We begin with an antibody variable fragment that sits, mostly through its heavy chain, against helices and an adjoining loop of a NIPSNAP domain-containing protein from Paenibacillus. Every structure and outcome here comes from computer modelling, so each is plausible but untested by experiment.

The target: MCKVFVEYTIDQENRLTYLYYMQKIIKQTGLELFEGTDQPGLFIEIWSDVNYTDYESMKIERLNPIKGSVWESFEDMILGGLSKLHIWHFSNPHTE

The starting design: VH: EVQLVESGGGLVQPGGSLRLSCAASGFDIFFYYIHWVRQAPGKGLEWVGWIFSFDDSTDYADSVKGRFTISADTSKNTAYLQMNSLRAEDTAVYYCARLGDGYGYWGQGTLVTVSS VL: DIQMTQSPSSLSASVGDRVTITCRASQDIGDYLAWYQQKPGKAPKLLIYSASNLQSGVPSRFSGSGSGTDFTLTISSLQPEDFATYYCQQLKSSPFTFGQGTKVEIK

Here is the predicted structure of the unmutated complex.
């Protein structure tokens, strides 16, 4: 089983717009979204069943979104811009 | 890999209706503008309209406003072009495309012929 | 609406020639300009995006330049496979209009 984690901080002024976007994205994709309990505005997306090849494509697109995509608007909502978006791929640990 | 496949073209009488489909694979249309572009025989490319499934917004060229409707079914990853009140000048190959900065993915096109 | 005007509408050139096609926007579009190649019976193919960036897999003899309202597509040494029609498209604002096209014929 593989998961992709995406982490960023949302500027307070953009919080309502961001959550409106994410509500639609969650409904479409089934991703799980969490906010830091002690860090308001820090969000983590959890994507299930994303293989490493698809993760590599996702990483490129999330960090370098094309004009006209949903992900382009994240540049303006993320505190510090997309350079502050962090993305990782995790899989179940090996058992020998 | 990104693919777009149009279908539903054919012969139709003036004043008739036709629905084109644009089946997408390799990406989720929810996140992107899907465009319709047409090309009359021997003529240039004419932008027809787009849909942005994220918010269900659309826009249309003046030449088709009120007659054409673009929609999408994201569960089928498919966009549609509903063409009503067809005229002879609507005769064209119709393409669907994912266009944007750094993207130029086009289907192969489907021919619509409007003739009595 | 933003009008896109291409010139020339057609041209004839020999293999090895330098070919220049221009596109003018009726208002400032920054660098939101794409160039396409279309061969008969085929869908358009993206050559240049953001006015000057070469699309992956496109030969380096193709280049784009310009910003604002005046844009140029250049083929530095015309090859037999470059016989096609070329279109510009603005991607600044809807409606996303195309130029009328330039047909390139080999002498």
């Amino acid at each position: 089983m593989c998961k992709v984690f995406v982490e960023y901080t949302i500027d307070q002024e953009n919080r309502l717009t961001y959550l409106y976007y994410m509500q639609k994205i969650i409904k479409q994709t089934g991703l799980e979204l969490f906010e830091g309990t002690d860090q308001p505005g820090l969000f983590i997306e959890i994507w299930s069943d994303v293989n490493y090849t698809d993760y590599e494509s996702m990483k490129i697109e999330r960090l370098n979104p094309i004009k006209g995509s949903v992900w382009e608007s994240f540049e303006d909502m993320i505190l510090g811009g997309l350079s502050k978006l962090h993305i990782w791929h995790f899989s179940n640990p090996h058992t020998e | 890999e990104v693919q777009l496949v149009e279908s539903g073209g054919g012969l139709v009488q003036p004043g008739g209706s036709l629905r084109l489909s644009c089946a997408a694979s390799g990406f989720d249309i929810f996140f992107y503008y899907i465009h319709w572009v047409r090309q009359a025989p021997g003529k240039g490319l004419e932008w027809v309209g787009w849909i942005f499934s994220f918010d269900d917004s659309t826009d249309y060229a003046d030449s088709v406003k009120g007659r054409f409707t673009i929609s999408a079914d994201t569960s089928k990853n498919t966009a549609y072009l509903q063409m009503n009140s067809l005229r002879a000048e609507d005769t064209a190959v119709y393409y669907c495309a994912r266009l944007g900065d750094g993207y130029g993915y086009w289907g192969q096109g489907t021919l619509v012929t409007v003739s009595s | 609406d933003i009008q896109m005007t291409q010139s020339p509408s057609s041209l004839s050139a020999s293999v090895g020639d330098r070919v220049t096609i221009t596109c003018r926007a009726s208002q400032d579009i920054g660098d939101y300009l794409a160039w396409y190649q279309q061969k008969p019976g085929k869908a358009p193919k993206l050559l240049i995006y953001s006015a000057s960036n070469l699309q992956s897999g496109v030969p380096s003899r193709f280049s784009g330049s310009g910003s604002g309202t005046d844009f140029t597509l250049t083929i530095s040494s015309l090859q037999p496979e470059d016989f096609a029609t070329y279109y510009c498209q603005q991607l600044k604002s809807s409606p996303f209009t195309f130029g009328q096209g330039t047909k390139v014929e080999i002498k």

H: and L: mark the antibody's heavy and light chains, and residues without a prefix belong to the target. Numbering runs sequentially along each chain.

On the helical side, H:Phe30 lies against Lys24, Ile25 and Gln28. H:Phe31 nestles among Ile25, Thr29, Val70 and Trp71, with a backbone hydrogen bond to Val70. H:Phe52 also meets Val70, and H:Phe54 covers Tyr21, Lys24, Ile25 and Val70. H:Asp28 and the framework residue H:Thr74 hydrogen-bond to Gln28, as H:Tyr32 does to Glu61. Along the target loop, H:Tyr103 meets Ile66, H:Tyr33 meets Gly68, and both H:Asp101 and L:Tyr32 rest against Lys67. This is our baseline, and a mutant replaces it only by doing better.

The first mutant changes H:phenylalanine 31 to tyrosine and L:tyrosine 32 to isoleucine. Predicted binding is reduced. The model cannot place this antibody reliably, so we have only the old contacts to reason from. The added hydroxyl may be unwelcome in the largely nonpolar pocket around H:Phe31, or isoleucine may be a poor substitute for the ring beside Lys67.

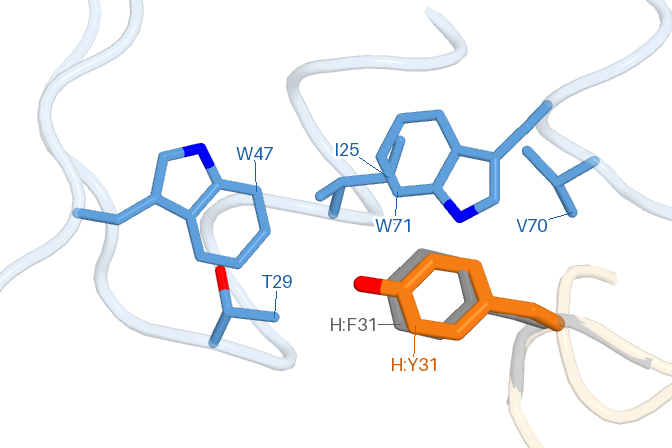
H:phenylalanine 31 to tyrosine, with the old side chain in gray, the new one in orange, and target residues Ile25, Thr29, Trp47, Val70 and Trp71 in blue. Here and below, any dashes link polar atoms that lie close in one sampled model; the text goes by what most predictions agree on, which may be fewer bonds.

Next we take H:aspartate 28 to tyrosine and H:aspartate 101 to phenylalanine. Predicted binding is greatly reduced, and no dependable pose emerges. These aspartates serve Gln28 and Lys67, respectively. Bulky neutral rings could cost both the hydrogen bond to the glutamine and a favorable charge near the lysine.

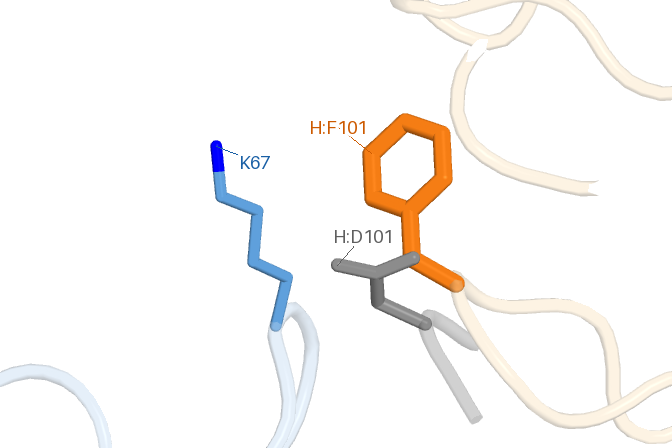
H:aspartate 101 to phenylalanine, beside target Lys67.

What about H:phenylalanine 52 to alanine, with L:tyrosine 32 to leucine? The result is a large reduction in predicted binding. The new contacts are uncertain, but alanine is probably too short to cover Val70 as the ring does, and Lys67 loses its aromatic neighbor at the same time.

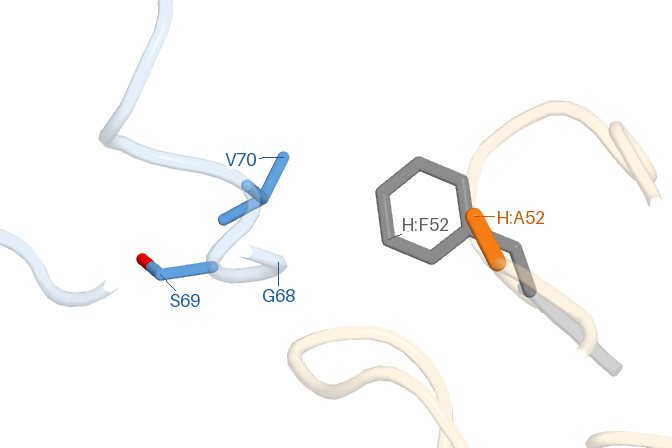
H:phenylalanine 52 to alanine, near target Gly68, Ser69 and Val70.

Now we change H:phenylalanine 30 to leucine and L:leucine 91 to phenylalanine. Predicted binding is sharply reduced, with no trustworthy placement. Leucine is hydrophobic, yet it may not span Lys24, Ile25 and Gln28 as a flat ring does. L:Leu91 has no steady target contact, although enlarging it could disturb the antibody's own loops.

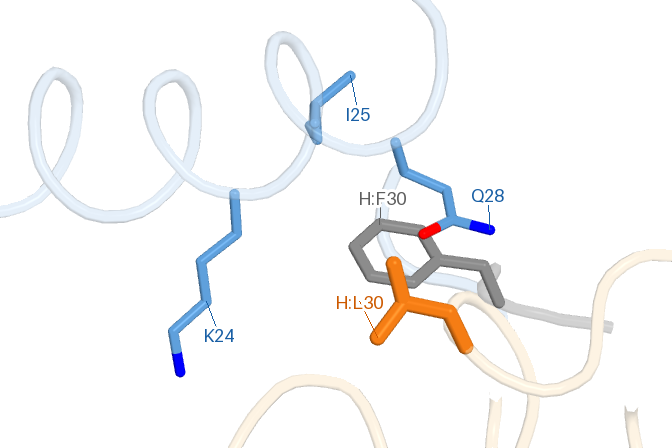
H:phenylalanine 30 to leucine, with target Lys24, Ile25 and Gln28.

H:phenylalanine 31 to tyrosine returns, paired with H:tyrosine 103 to leucine. The pair reduces predicted binding and leaves the pose unresolved. Besides putting a hydroxyl by the nonpolar pocket, it removes the ring that the third heavy-chain binding loop, CDR-H3, lays against Ile66. Either could be responsible.

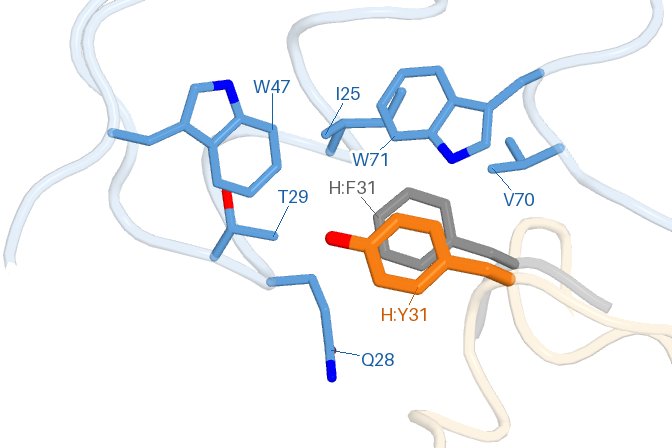
H:phenylalanine 31 to tyrosine, among target residues including Ile25, Gln28, Thr29, Val70 and Trp71.

Another mutant combines H:phenylalanine 31 to tyrosine with L:leucine 91 to phenylalanine. Again predicted binding is reduced, and the model settles on no clear arrangement. Three mutants sharing H:Tyr31 have now fallen short, which suggests a cost to burying its hydroxyl near Ile25 and Trp71. That remains an inference, because each carries a second mutation.

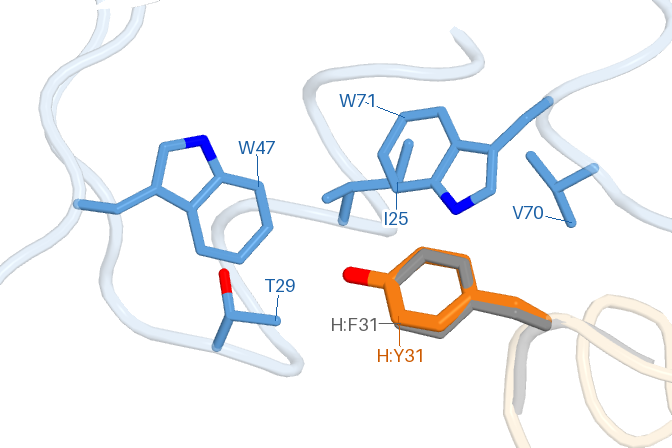
H:phenylalanine 31 to tyrosine, with target Ile25, Thr29, Trp47, Val70 and Trp71.

Consider H:glycine 100 to tyrosine, on its own. Predicted binding is improved. Glycine, which has no side chain, only grazes Lys67 from this CDR-H3 position, whereas tyrosine lies against both Lys67 and Gly68. The ring appears to fill unused space beside the target loop. H:Tyr100 joins the baseline.

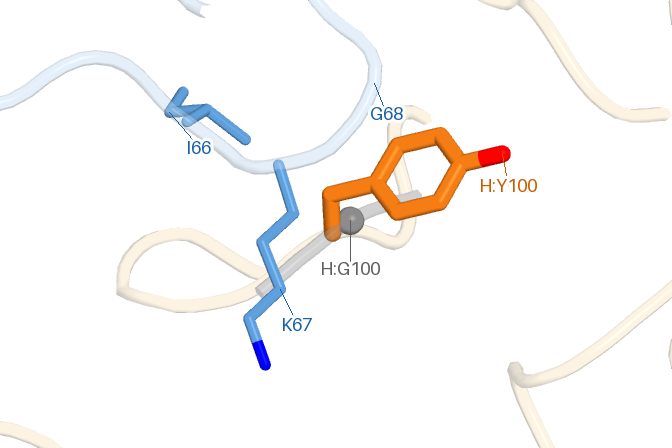
H:glycine 100 to tyrosine, beside target Ile66, Lys67 and Gly68.

On that background, we take H:phenylalanine 30 to tryptophan. This single mutation greatly reduces predicted binding. There is no reliable pose to inspect, but the larger double ring may not fit where phenylalanine meets Lys24, Ile25 and Gln28. Being aromatic is evidently not enough here.

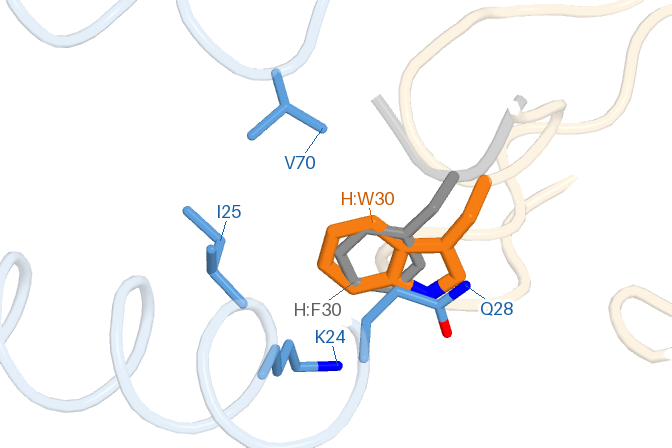
H:phenylalanine 30 to tryptophan, with target Lys24, Ile25, Gln28 and Val70.

Then comes H:phenylalanine 30 to arginine, together with H:tyrosine 33 to phenylalanine. Predicted binding is much reduced, and the placement is uncertain. Arginine would bring a positive charge close to Lys24 and give up the ring against Ile25. The other mutation strips a hydroxyl from the residue touching Gly68, and we cannot separate its effect.

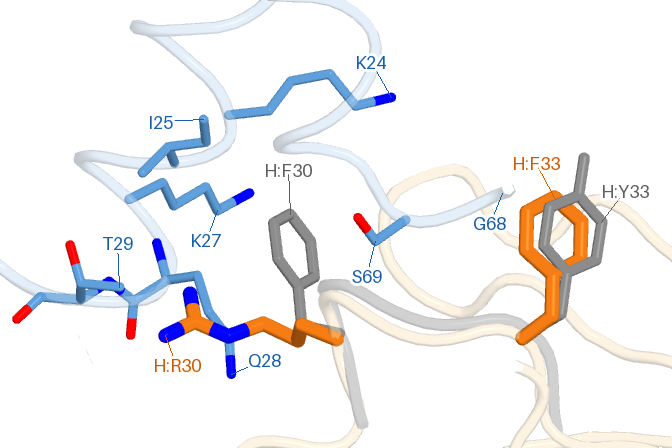
H:phenylalanine 30 to arginine and H:tyrosine 33 to phenylalanine, overlaid on the baseline pose near target residues including Lys24, Ile25, Gln28 and Gly68.

We turn to H:isoleucine 34 to methionine and H:aspartate 55 to glutamate. Together they improve predicted binding. Neither residue at H:34 holds a steady target contact. At H:55, the longer glutamate keeps a negative charge near Lys24 and brushes Tyr21 too, but these glancing contacts do not really explain the gain. Both mutations are carried forward.

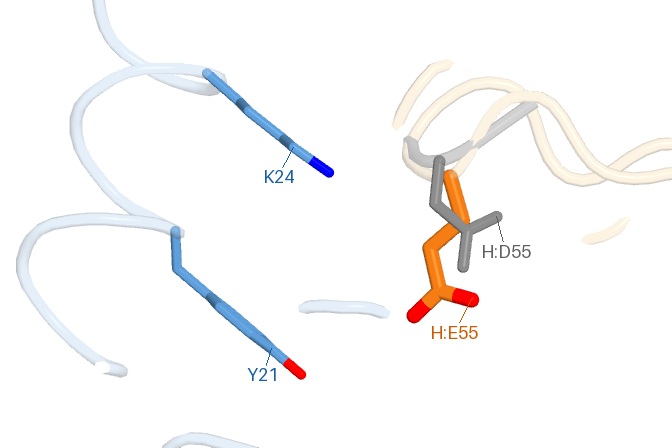
H:aspartate 55 to glutamate, near target Tyr21 and Lys24.

With H:aspartate 28 to histidine and L:tyrosine 32 to glutamine, predicted binding is reduced. Histidine loses the aspartate's hydrogen bond to Gln28, and glutamine scarcely reaches Lys67, where tyrosine rests against it. Both the helical side and the loop side seem to loosen.

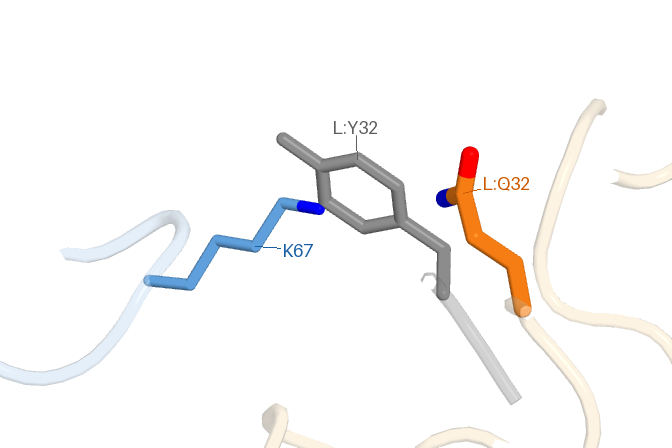
L:tyrosine 32 to glutamine, beside target Lys67.

Changing L:glycine 30 to serine leaves predicted binding essentially unchanged. Although this position is in a binding loop, neither residue engages the target consistently. The baseline keeps its glycine.

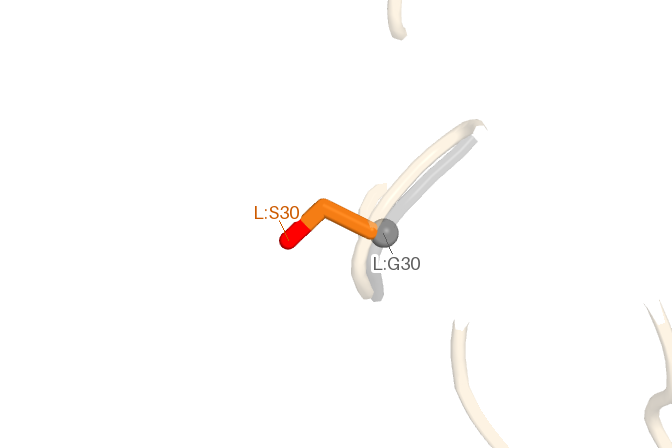
L:glycine 30 to serine, with no target residue close enough to show.

Now take H:glycine 102 to proline and L:tyrosine 32 to glutamate. Predicted binding is improved, and both enter the baseline. L:Glu32 stays against Lys67 and adds a salt bridge to it. Isoleucine, leucine and glutamine offer no such charge, which may be the difference. Meanwhile H:Pro102 meets Ile66, where glycine has no steady contact, and may stiffen CDR-H3. H:Arg98 also reaches Ile66, while H:Phe30 lets go of Ile25 and H:Asp101 of Lys67. The credit belongs to the pair.

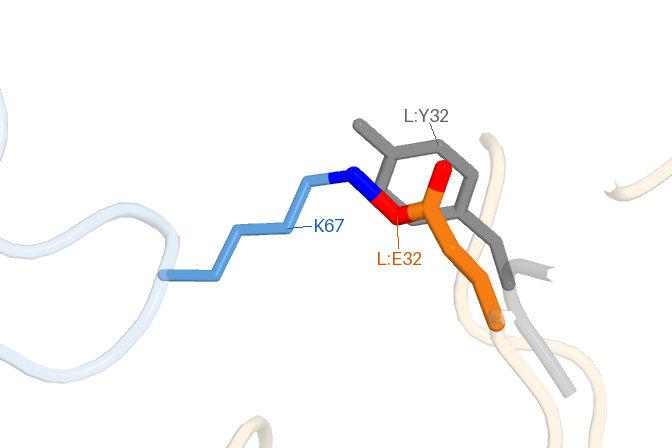
L:tyrosine 32 to glutamate, beside target Lys67.

From there, we try H:phenylalanine 54 to leucine with H:tyrosine 100 to phenylalanine. Predicted binding is greatly reduced. Yet leucine keeps the same neighbors and the backbone hydrogen bond to Lys24, and H:Phe100 touches Gly68 as well as Lys67. H:Arg98 loses Ile66, but H:Phe30 regains Ile25, H:Glu55 hydrogen-bonds to Tyr21, and the backbone of L:Leu91 bonds to Lys67. These contacts do not account for so large a loss.

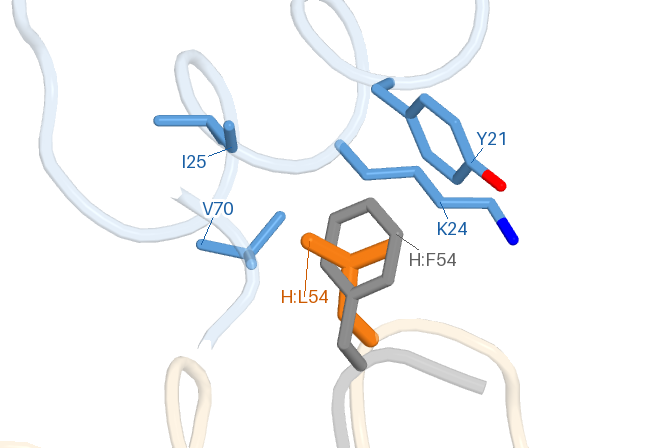
H:phenylalanine 54 to leucine, among target Tyr21, Lys24, Ile25 and Val70.

Pairing H:aspartate 28 to serine with H:phenylalanine 54 to leucine also brings a large reduction in predicted binding. Serine gives up the hydrogen bond to Gln28. Leucine keeps its neighbors but here loses the backbone bond to Lys24. New hydrogen bonds from H:Glu55 to Tyr21 and between the backbones of H:Tyr33 and Gly68 do not compensate, nor does the return of H:Phe30 to Ile25. With H:Leu54 common to both mutants, we can suspect that it fills this site less well than a ring does, though neither tests it alone.

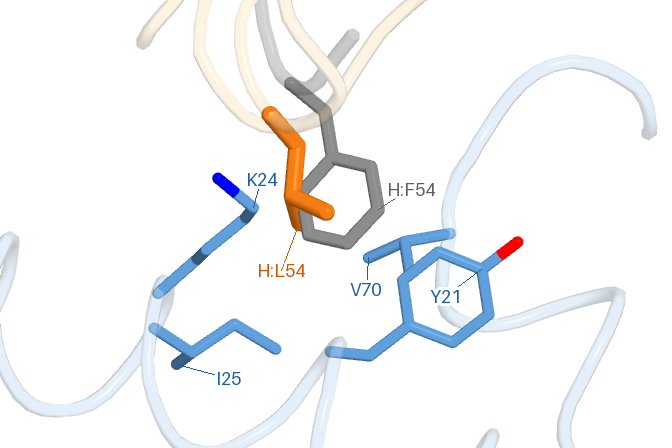
H:phenylalanine 54 to leucine in this mutant, with target Tyr21, Lys24, Ile25 and Val70.

The best design overall therefore carries H:Met34, H:Glu55, H:Tyr100, H:Pro102 and L:Glu32. Its predicted binding is greatly improved over the start, and the model is moderately confident of its interface.

Its sequence: VH: EVQLVESGGGLVQPGGSLRLSCAASGFDIFFYYMHWVRQAPGKGLEWVGWIFSFEDSTDYADSVKGRFTISADTSKNTAYLQMNSLRAEDTAVYYCARLYDPYGYWGQGTLVTVSS VL: DIQMTQSPSSLSASVGDRVTITCRASQDIGDELAWYQQKPGKAPKLLIYSASNLQSGVPSRFSGSGSGTDFTLTISSLQPEDFATYYCQQLKSSPFTFGQGTKVEIK

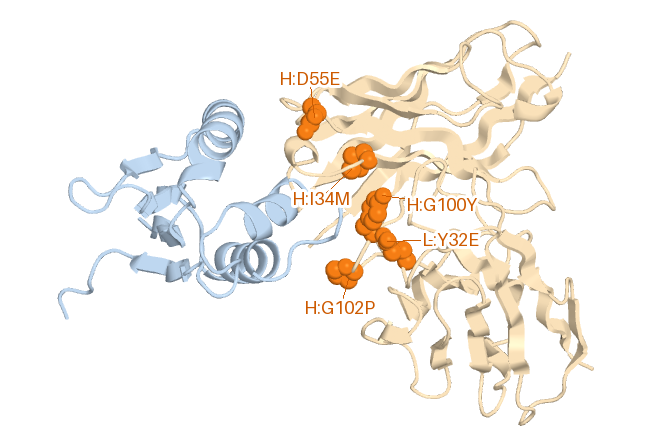
The whole final complex, with the target in pale blue, the antibody in pale orange, and the side chains that differ from the start as orange spheres.

So what does this target want? Around Ile25 and Val70, the predictions favor keeping phenylalanine at H:30, H:31, H:52 and H:54. Every mutant that replaces one of these rings fares worse, although only tryptophan at H:30 is tested alone. At the polar rim, they favor aspartate at H:28 for Gln28. H:Tyr32 and H:Thr74 keep their hydrogen bonds in the best design but are never varied.

The clearest room for predicted gains lies along the loop from Ile66 to Gly68. There the model favors tyrosine at H:100, and proline at H:102 together with glutamate at L:32 to answer the charge of Lys67. Methionine at H:34 and glutamate at H:55 are favored as a pair, for less obvious reasons. The predictions argue against shrinking, enlarging or adding polarity to the central phenylalanines, and against trading away the acidic side chains beside Gln28 and Lys67.